# An antibody Fv against a bacterial antibiotic biosynthesis monooxygenase family protein

Target sequence: MASQIYRVDKFIVPAAAQQEFLARVRSTHALLRSLPGCTQELVLEQTSGPGSYNYVTVLGWADLASIEAAKIAARTLHAQTDFHPQEMFNRLGIQADLGNYQALELSV

Starting Fv: VH: QVQLQESGPGLVKPSQTLSLTCSFSGFSLSEPLELVGWIRQPSGKGLEWLAHIFSDDSKSYNPSLKSRLTISKDTSKNQVSLKITSVTAADTAVYFCAHYDFLSLDKVYWGQGTLVTVSS VL: DIQMTQSTSSLSASVGDRVTITCRASQSIQEFLNWYQQKPGKAVKLLIYYASYLGSGVPSRFSGSGSGTDYTLTISSLQQEDFATYFCQQLKTSSATFGQGTKLEIK

Structure prediction before any mutation:
């Protein structure tokens, strides 16, 4: 059984921030989905329900080495393009809940 | 098989504009996440980063030189250009272009360099 | 702007020696540091990326270490082909500055 890690980030993105936010998600996810250990890539928009997060991103990784390589690659891309995620979140009023998750095997 | 090749004038007179071209193959600036940079090295001295350009046309310049530097790309020709205005003898150096591959950080590709001499 | 300093400009050593080359940043660069090897007439070669990871095709006698502001390149057993100039580069910012270089010469 492969040990899979899921990075699931949840966001509250104001309407005025959506264009810039999605452009940065697009560029970062273009890199991450191309890495060898990426097993899943999703960008989800809330359509209904009472939850407060209007965007959720999901990245699946085959193992811990793959997610570590992904962190290095994403941080390097951000540094070289002068992108600072916390600066964007603060400036645009974006709230983020960032987390790593492990798949559970729940049988019948 | 990424390859980069610099070309330049060889000799430039003081106060003129130095123009350099990096021609490359094995990648395209029409694809996202591609970066080309310029570095120079005066004889017997260290490497000095000058500028880089990203496939989305975003640019960064060495702050001490930025008033004299212009970087641009021609995506259809697979070329990146650097101009340095008002050159002096201090601009005499070997000029390199380089490519950083964000999908393979274990590789950085450099051209062989081109010598530019600023002399009257 | 982040200044990178290689305090030793030239170093003499013999084949078989263990050699260390140091690089210091003017502020923390959080392991965003590459090491390069330069020989006359040859393309510059990446040795180490992200402070400690080996570049493609780099022999295991090369290693990198460090954190914060202080970084080290180590060659565990010097070979004749290792006589070259070594540069560090910070990649913490888009102004990806270099150290002045350390020339490693045969004794």
């Amino acid at each position: 059984m492969a040990s899979q890690i899921y990075r699931v980030d949840k966001f509250i993105v104001p309407a005025a921030a959506q264009q810039e936010f999605l452009a940065r998600v697009r560029s970062t996810h273009a890199l991450l989905r191309s890495l060898p250990g990426c097993t899943q890539e999703l960008v989800l928009e809330q359509t209904s329900g009472p939850g407060s997060y209007n965007y959720v991103t999901v990245l699946g990784w085959a193992d811990l080495a793959s997610i570590e390589a992904a962190k290095i690659a994403a941080r390097t891309l951000h540094a070289q393009t002068d992108f600072h995620p916390q600066e964007m979140f603060n400036r645009l009023g974006i709230q983020a809940d960032l987390g790593n998750y492990q798949a559970l095997e729940l049988s019948v | 098989q990424v390859q980069l090749q610099e070309s330049g004038p060889g000799l430039v007179k003081p106060s003129q504009t130095l123009s350099l071209t990096c021609s490359f193959s094995g990648f395209s600036l029409s694809e996202p996440l591609e970066l080309v940079g310029w570095i120079r090295q005066p004889s017997g001295k260290g490497l000095e980063w000058l500028a880089h350009i990203f496939s989305d046309d975003s640019k960064s310049y060495n702050p001490s030189l930025k008033s004299r530097l212009t970087i641009s790309k021609d995506t259809s020709k697979n070329q990146v250009s650097l101009k340095i205005t008002s050159v002096t003898a201090a601009d005499t150096a070997v000029y390199f272009c380089a490519h950083y591959d964000f999908l393979s950080l274990d590789k950085v590709y450099w051209g062989q360099g081109t010598l530019v001499t600023v002399s009257s | 702007d982040i200044q990178m300093t290689q305090s030793t400009s030239s170093l003499s050593a013999s084949v078989g020696d263990r050699v260390t080359i140091t690089c210091r940043a003017s502020q923390s660069i959080q392991e965003f540091l590459n090491w390069y090897q330069q020989k006359p007439g040859k393309a510059v070669k990446l040795l180490i990326y992200y402070a400690s990871y080996l570049g493609s095709g780099v022999p295991s006698r090369f290693s990198g270490s460090g954190s914060g502001t202080d970084y080290t390149l180590t060659i565990s057993s010097l070979q004749q082909e290792d006589f070259a100039t070594y540069f560090c580069q910070q990649l913490k910012t888009s102004s990806a500055t270099f150290g002045q270089g350390t020339k490693l010469e045969i004794k």

The site on this monooxygenase family protein is mostly helical and spans two stretches of the target, S27 to L35 and E68 to D82. The heavy chain lays leucines and phenylalanines against target L31, T76, L77 and their neighbours. The light chain meets target I72 and R75 with aromatic rings, while its CDR-L3 loop hydrogen-bonds to target A79, Q80 and D82.

Residues are numbered sequentially along each chain, without an antibody numbering scheme. All structures and effects on binding are computed rather than measured. Each round mutates the working design, the best-ranked sequence so far, and is compared with it.

## The light-chain loops and CDR-H1

What does light Y50R + L91F do to the starting design? Light Y50 rests against target I72 and hydrogen-bonds to target R75, while light L91 contacts target Q80 and bonds to it through the backbone.

The pair ranks far worse and is dropped. No reliable bound structure emerges, so the cause is uncertain. An arginine could be repelled by target R75, or the phenylalanine could crowd target Q80.

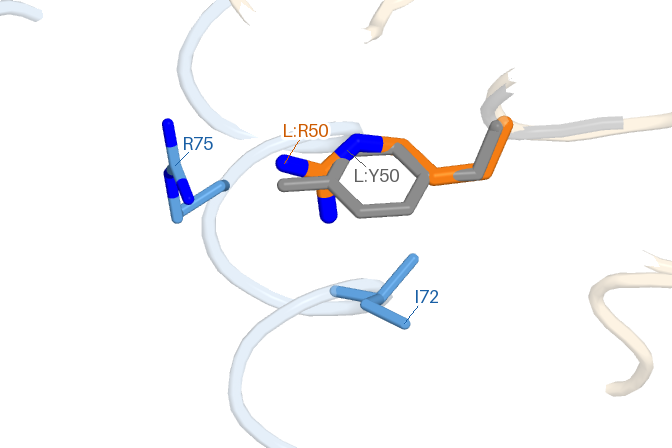
Light Y50R is laid onto the earlier pose, with the old side chain gray, the new one orange, and target I72 and R75 blue. In every panel, a dashed line is a polar contact in that particular model; the text counts only contacts that most of the models share.

How does heavy L33F + heavy L35R + light F32D fare? Heavy L33 sits against target A30, L31 and L77, heavy L35 grazes target Q80, and light F32 covers target R75 and T76.

Computed binding goes down, and the start remains the working design. The variant cannot be placed with confidence. Trading a ring for a small, charged aspartate may cost packing, but this round cannot separate the three mutations.

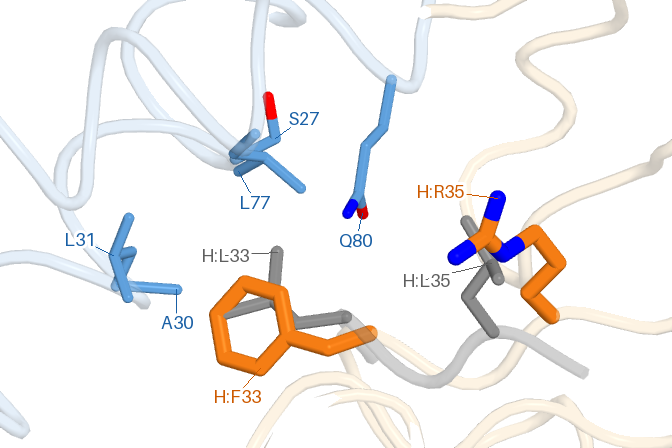
Heavy L33F + L35R is shown with target A30, L31, L77 and Q80.

## CDR-L3 beside target D82

What happens with light S94P? The serine makes a backbone-to-backbone hydrogen bond with target A79, leans on target Q80 and hydrogen-bonds to target D82.

Predicted binding is essentially unchanged, and the serine stays. Proline gives up those contacts and packs against target D82 instead. Its compact ring may compensate through that packing or by stiffening the loop.

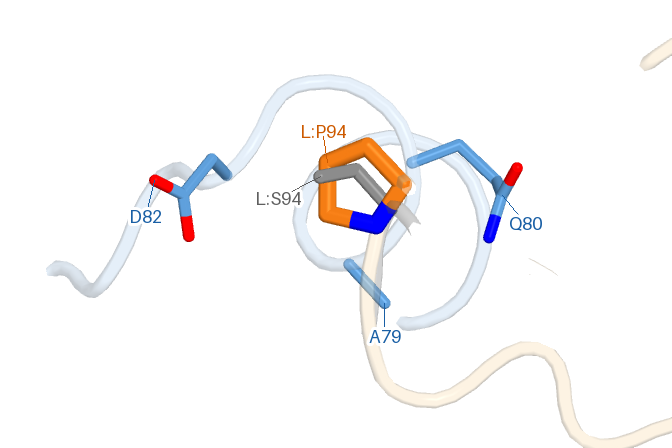
Light S94P appears beside target A79, Q80 and D82.

And light S94T, which replaces the same serine at target A79, Q80 and D82?

This variant comes out far behind in the prediction, lacks a dependable pose and is set aside. Threonine keeps a hydroxyl and proline has none, so shape is a likelier explanation than hydrogen bonding. A branch next to the backbone may fit this loop poorly.

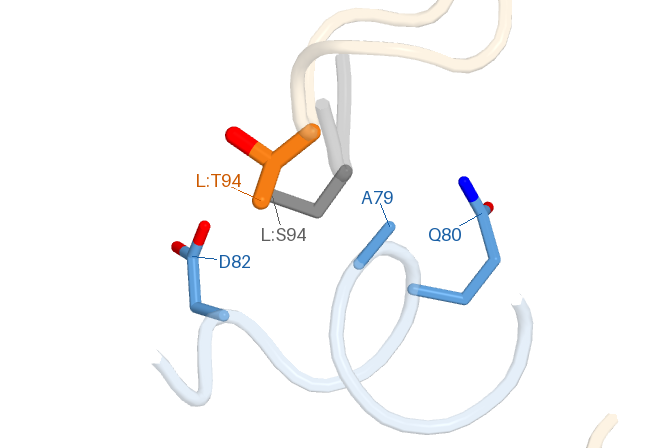
Light S94T is overlaid on the earlier pose near target A79, Q80 and D82.

Where does light F32Y + S94P land? It adds a hydroxyl to the ring lying on target R75 and T76, and again replaces the serine bonded to target A79 and D82.

It ranks worse and is not kept. Its contacts are uncertain, but proline alone is neutral, so suspicion falls on the tyrosine or on the combination. The extra hydroxyl may lack room or a bonding partner.

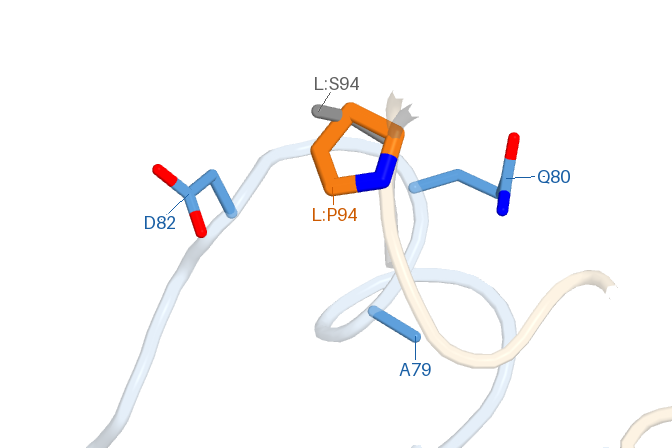
Light S94P, one mutation of the pair, is drawn with target A79, Q80 and D82.

What follows from heavy F102Y + light S94L? Heavy F102 nestles among target T76, L77 and Q80, and light S94 bonds to target A79 and D82.

Predicted binding is sharply reduced, leaving the working design as it was. There is no trustworthy pose to inspect. A buried hydroxyl on the heavy side or a bulky leucine on the light side could each be costly.

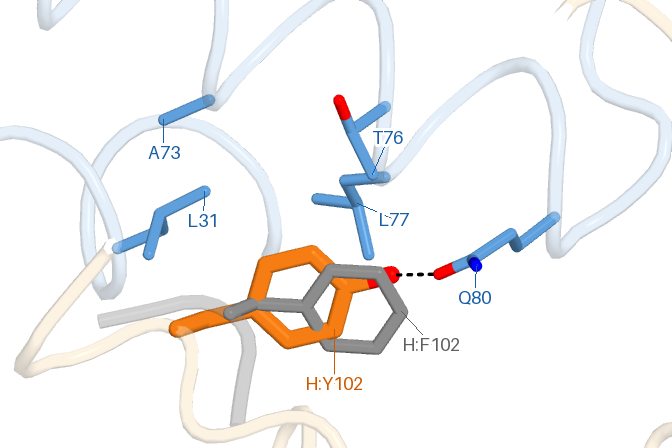
Heavy F102Y is shown among target L31, A73, T76, L77 and Q80.

## CDR-H3 and CDR-L3

What is the effect of heavy D101N, at a CDR-H3 position with no lasting target contact?

Computed binding goes up, and this variant becomes the working design. The asparagine makes no lasting contact either, so contacts do not explain the gain. Removing a negative charge might influence how the loop presents heavy F102 and L103.

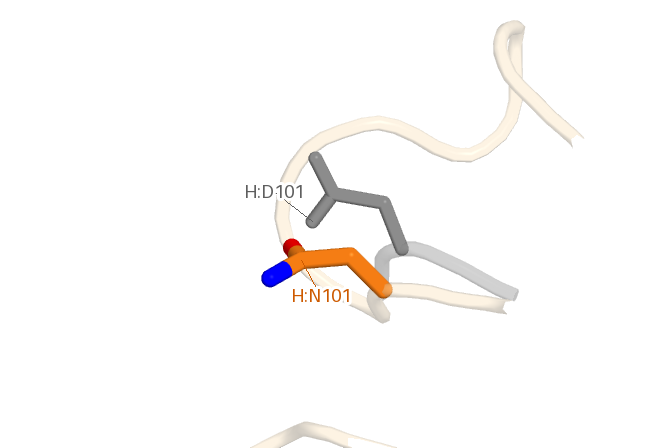
Heavy D101N is shown with no target residue near enough to draw.

How does heavy L105F + light L91Q compare? In the working design, heavy L105 only brushes target I72, A73 and T76, while light L91 packs against target Q80 and offers it a backbone hydrogen bond.

The pair ranks far worse and is discarded, with no clear placement on the target. The ring may be too large, or glutamine too polar to replace leucine. Both rounds that alter light L91 fall far behind, though neither tests it alone.

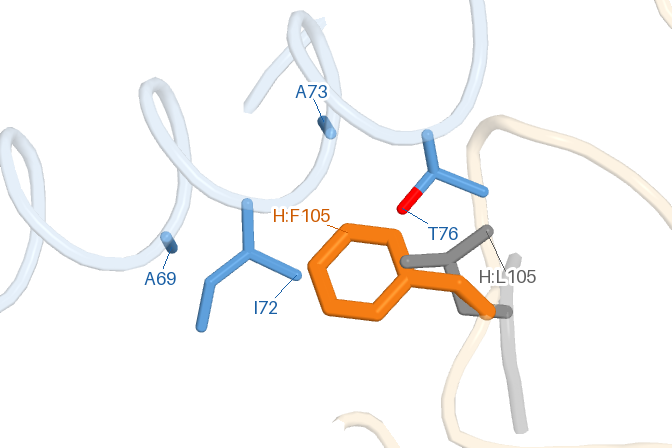
Heavy L105F is drawn with target A69, I72, A73 and T76.

What about light S94L by itself, replacing the serine that contacts target A79, Q80 and D82?

It is predicted to weaken binding greatly, so serine is retained. No convincing pose results, but as with threonine, a branched side chain seems to fit less well than serine or proline. Leucine could therefore account for the earlier loss alongside heavy F102Y, whose own effect remains unknown.

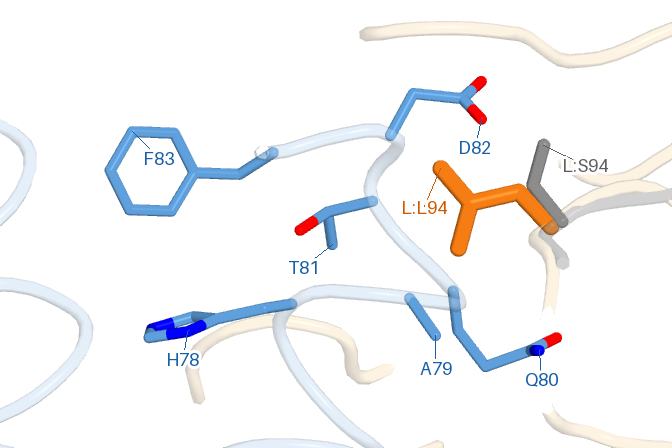
Light S94L is superimposed on the earlier pose beside target H78 through F83.

## Around target L77 and Q80

What does heavy L33F + L35R do when light F32 is left in place? At this point heavy L33 packs only against target L31, and heavy L35 just reaches target Q80.

Predicted binding is greatly improved, and both mutations are carried forward. Heavy F33 spans target A30, L31 and L77, and heavy R35 hydrogen-bonds to target Q80. The broad ring plausibly fills the hydrophobic patch while the long arginine reaches a polar partner, though their shares cannot be separated.

Elsewhere, light F32 gains contact with target A79. Heavy F54 leaves target L77, and the bonds from heavy H52 to the target Q80 backbone and from light S94 to the target A79 backbone disappear. Light F32D now looks responsible for the second round's loss, although that variant also lacks heavy D101N.

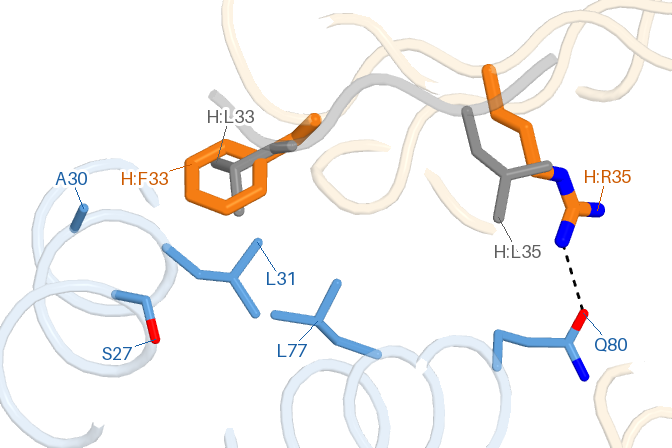
Heavy L33F + L35R appears with target S27, A30, L31, L77 and Q80.

What comes of heavy Y100M + light T93V + light A96T? Heavy Y100 touches target T76, light T93 bonds to target Q80 through its backbone, and light A96 has no regular target partner.

The trio comes out ahead in the prediction and becomes the working design. Light V93 keeps the backbone bond, and neither heavy M100 nor light T96 holds a contact. Light S94 gains a backbone hydrogen bond to target D82, suggesting that CDR-L3 settles differently, but no single mutation can take the credit.

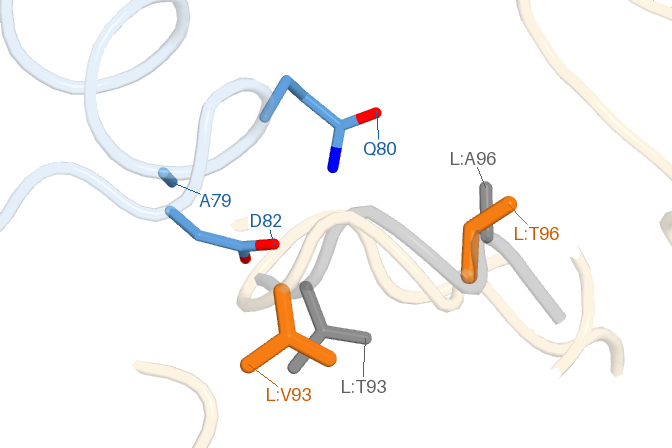
Light T93V + A96T is shown near target A79, Q80 and D82.

How does heavy R35L + light Y49A + light K92I rank? Heavy R35 bonds to target Q80, the framework residue light Y49 skims target I72, and light K92 lightly touches target A79 and Q80.

It ranks far worse, and none of it is kept. Heavy L35 and light A49 make no stable contact, while light I92 grazes target A79. Heavy F33 loses target L77, light F32 loses target A79, and light Y53 loses a hydrogen bond to target E68. New contacts from light Q30 to target R75, and from light S94 to target A79 and Q80, apparently do not compensate. Losing the arginine's bond probably contributes, but the other mutations may too.

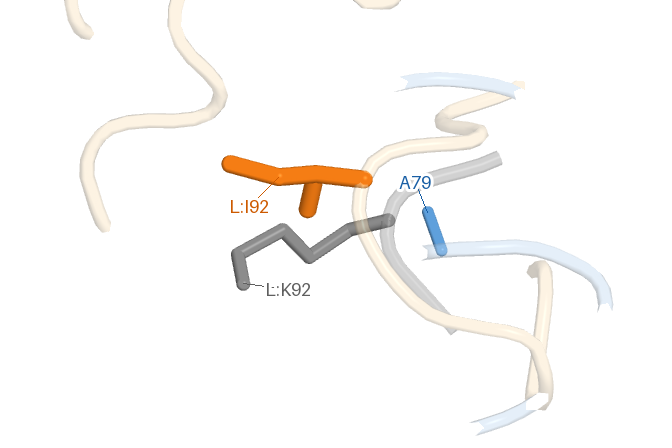
Light K92I is drawn beside target A79.

What does heavy F102T do, putting a small polar side chain where a ring meets target T76, L77 and Q80?

Computed binding goes down steeply, so phenylalanine stays. Threonine touches target L31 and L77 but no longer target T76 or Q80. Heavy R35 gains packing against target Q80, while light V93 loses its bond to that residue and heavy F54 parts from target T81. The ring probably fills space that supports the surrounding contacts.

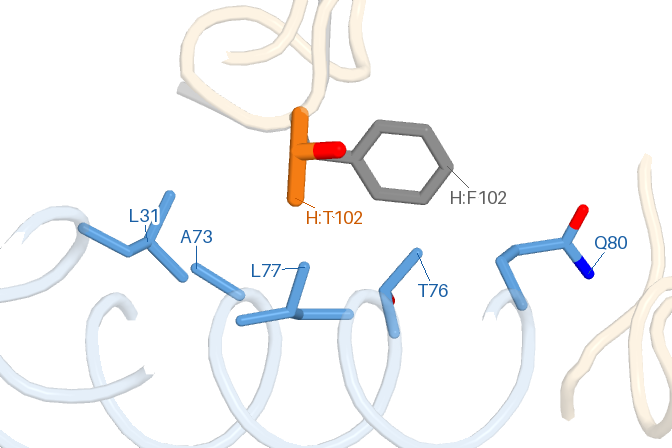
Heavy F102T appears among target L31, A73, T76, L77 and Q80.

## CDR-L2 and CDR-L3

What is the result of light Y53L + V93G + S94Y? Light Y53 lies on target I72 and bonds to target E68, the light V93 backbone bonds to target Q80, and light S94 holds target D82 through both backbone and side chain.

The set is predicted to weaken binding severely and is dropped. Without a credible pose, the reasons are guesses: leucine cannot replace the tyrosine's hydrogen bond, glycine may loosen the loop, and tyrosine may be too bulky at light position 94.

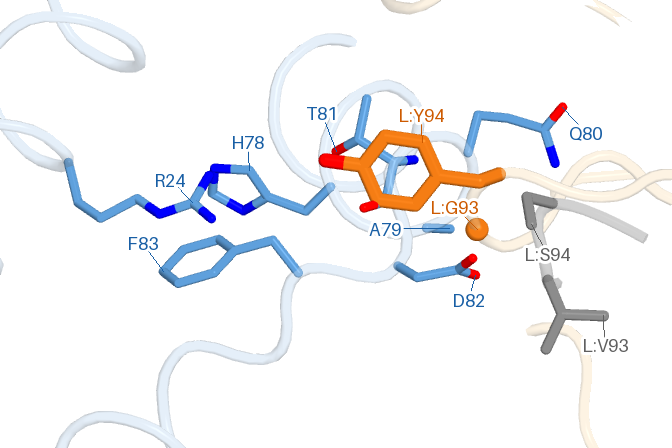
Light V93G + S94Y is laid onto the earlier pose with target R24 and H78 through F83.

And light G55A, which adds a methyl group at a CDR-L2 position with no persistent target contact?

Predicted binding is about the same, and the working design keeps its glycine. Alanine does not engage the target either, which probably explains the lack of effect.

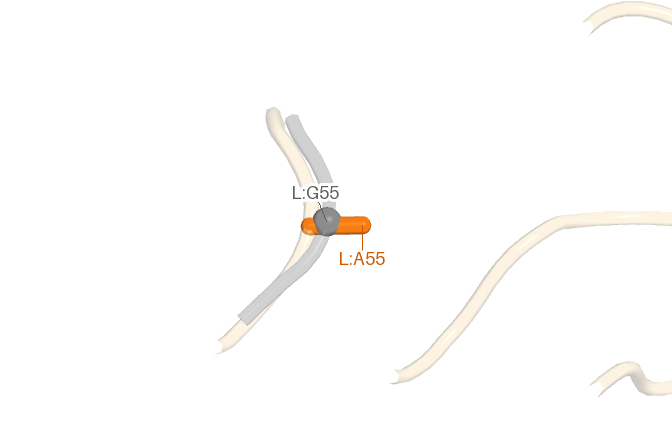
Light G55A is shown with no target residue close enough to include.

## The whole interface

The best design carries heavy L33F + L35R + Y100M + D101N and light T93V + A96T. It ranks far better than the start, and its interface is predicted with confidence.

Final Fv: VH: QVQLQESGPGLVKPSQTLSLTCSFSGFSLSEPFERVGWIRQPSGKGLEWLAHIFSDDSKSYNPSLKSRLTISKDTSKNQVSLKITSVTAADTAVYFCAHMNFLSLDKVYWGQGTLVTVSS VL: DIQMTQSTSSLSASVGDRVTITCRASQSIQEFLNWYQQKPGKAVKLLIYYASYLGSGVPSRFSGSGSGTDYTLTISSLQQEDFATYFCQQLKVSSTTFGQGTKLEIK

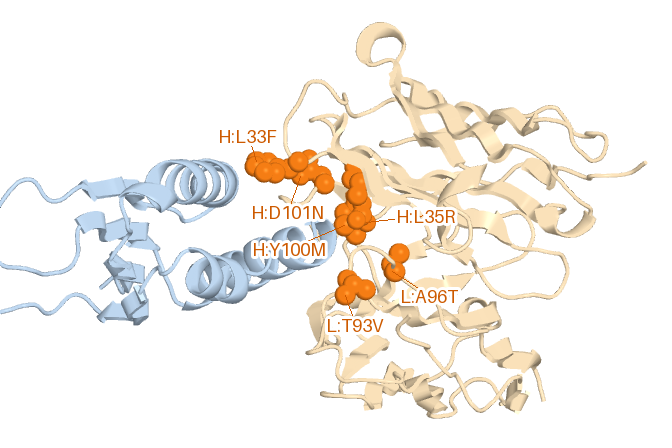
The final complex shows the target in pale blue and the binder in pale orange, with side chains that differ from the start as orange spheres.

The predictions favor large hydrophobic side chains over target A30, L31, T76 and L77, with phenylalanines at heavy 33 and 102 and leucines alongside at heavy 103 and 105. They favor hydrogen-bond partners around target Q80, supplied by heavy R35 and the backbones of light L91 and V93. The rings of light F32, Y50 and Y53 cover target I72 and R75, and the two tyrosines add bonds to target R75 and E68. Beside target D82, light 94 does best as serine or proline, and away from direct contact, asparagine is preferred to aspartate at heavy 101.

The clearest things to avoid, by these predictions, are branched or bulky side chains at light 94 and shrinking heavy F102 to threonine. Replacing light F32, Y50, Y53 or L91 also looks unfavorable, though that evidence comes only from combined mutations.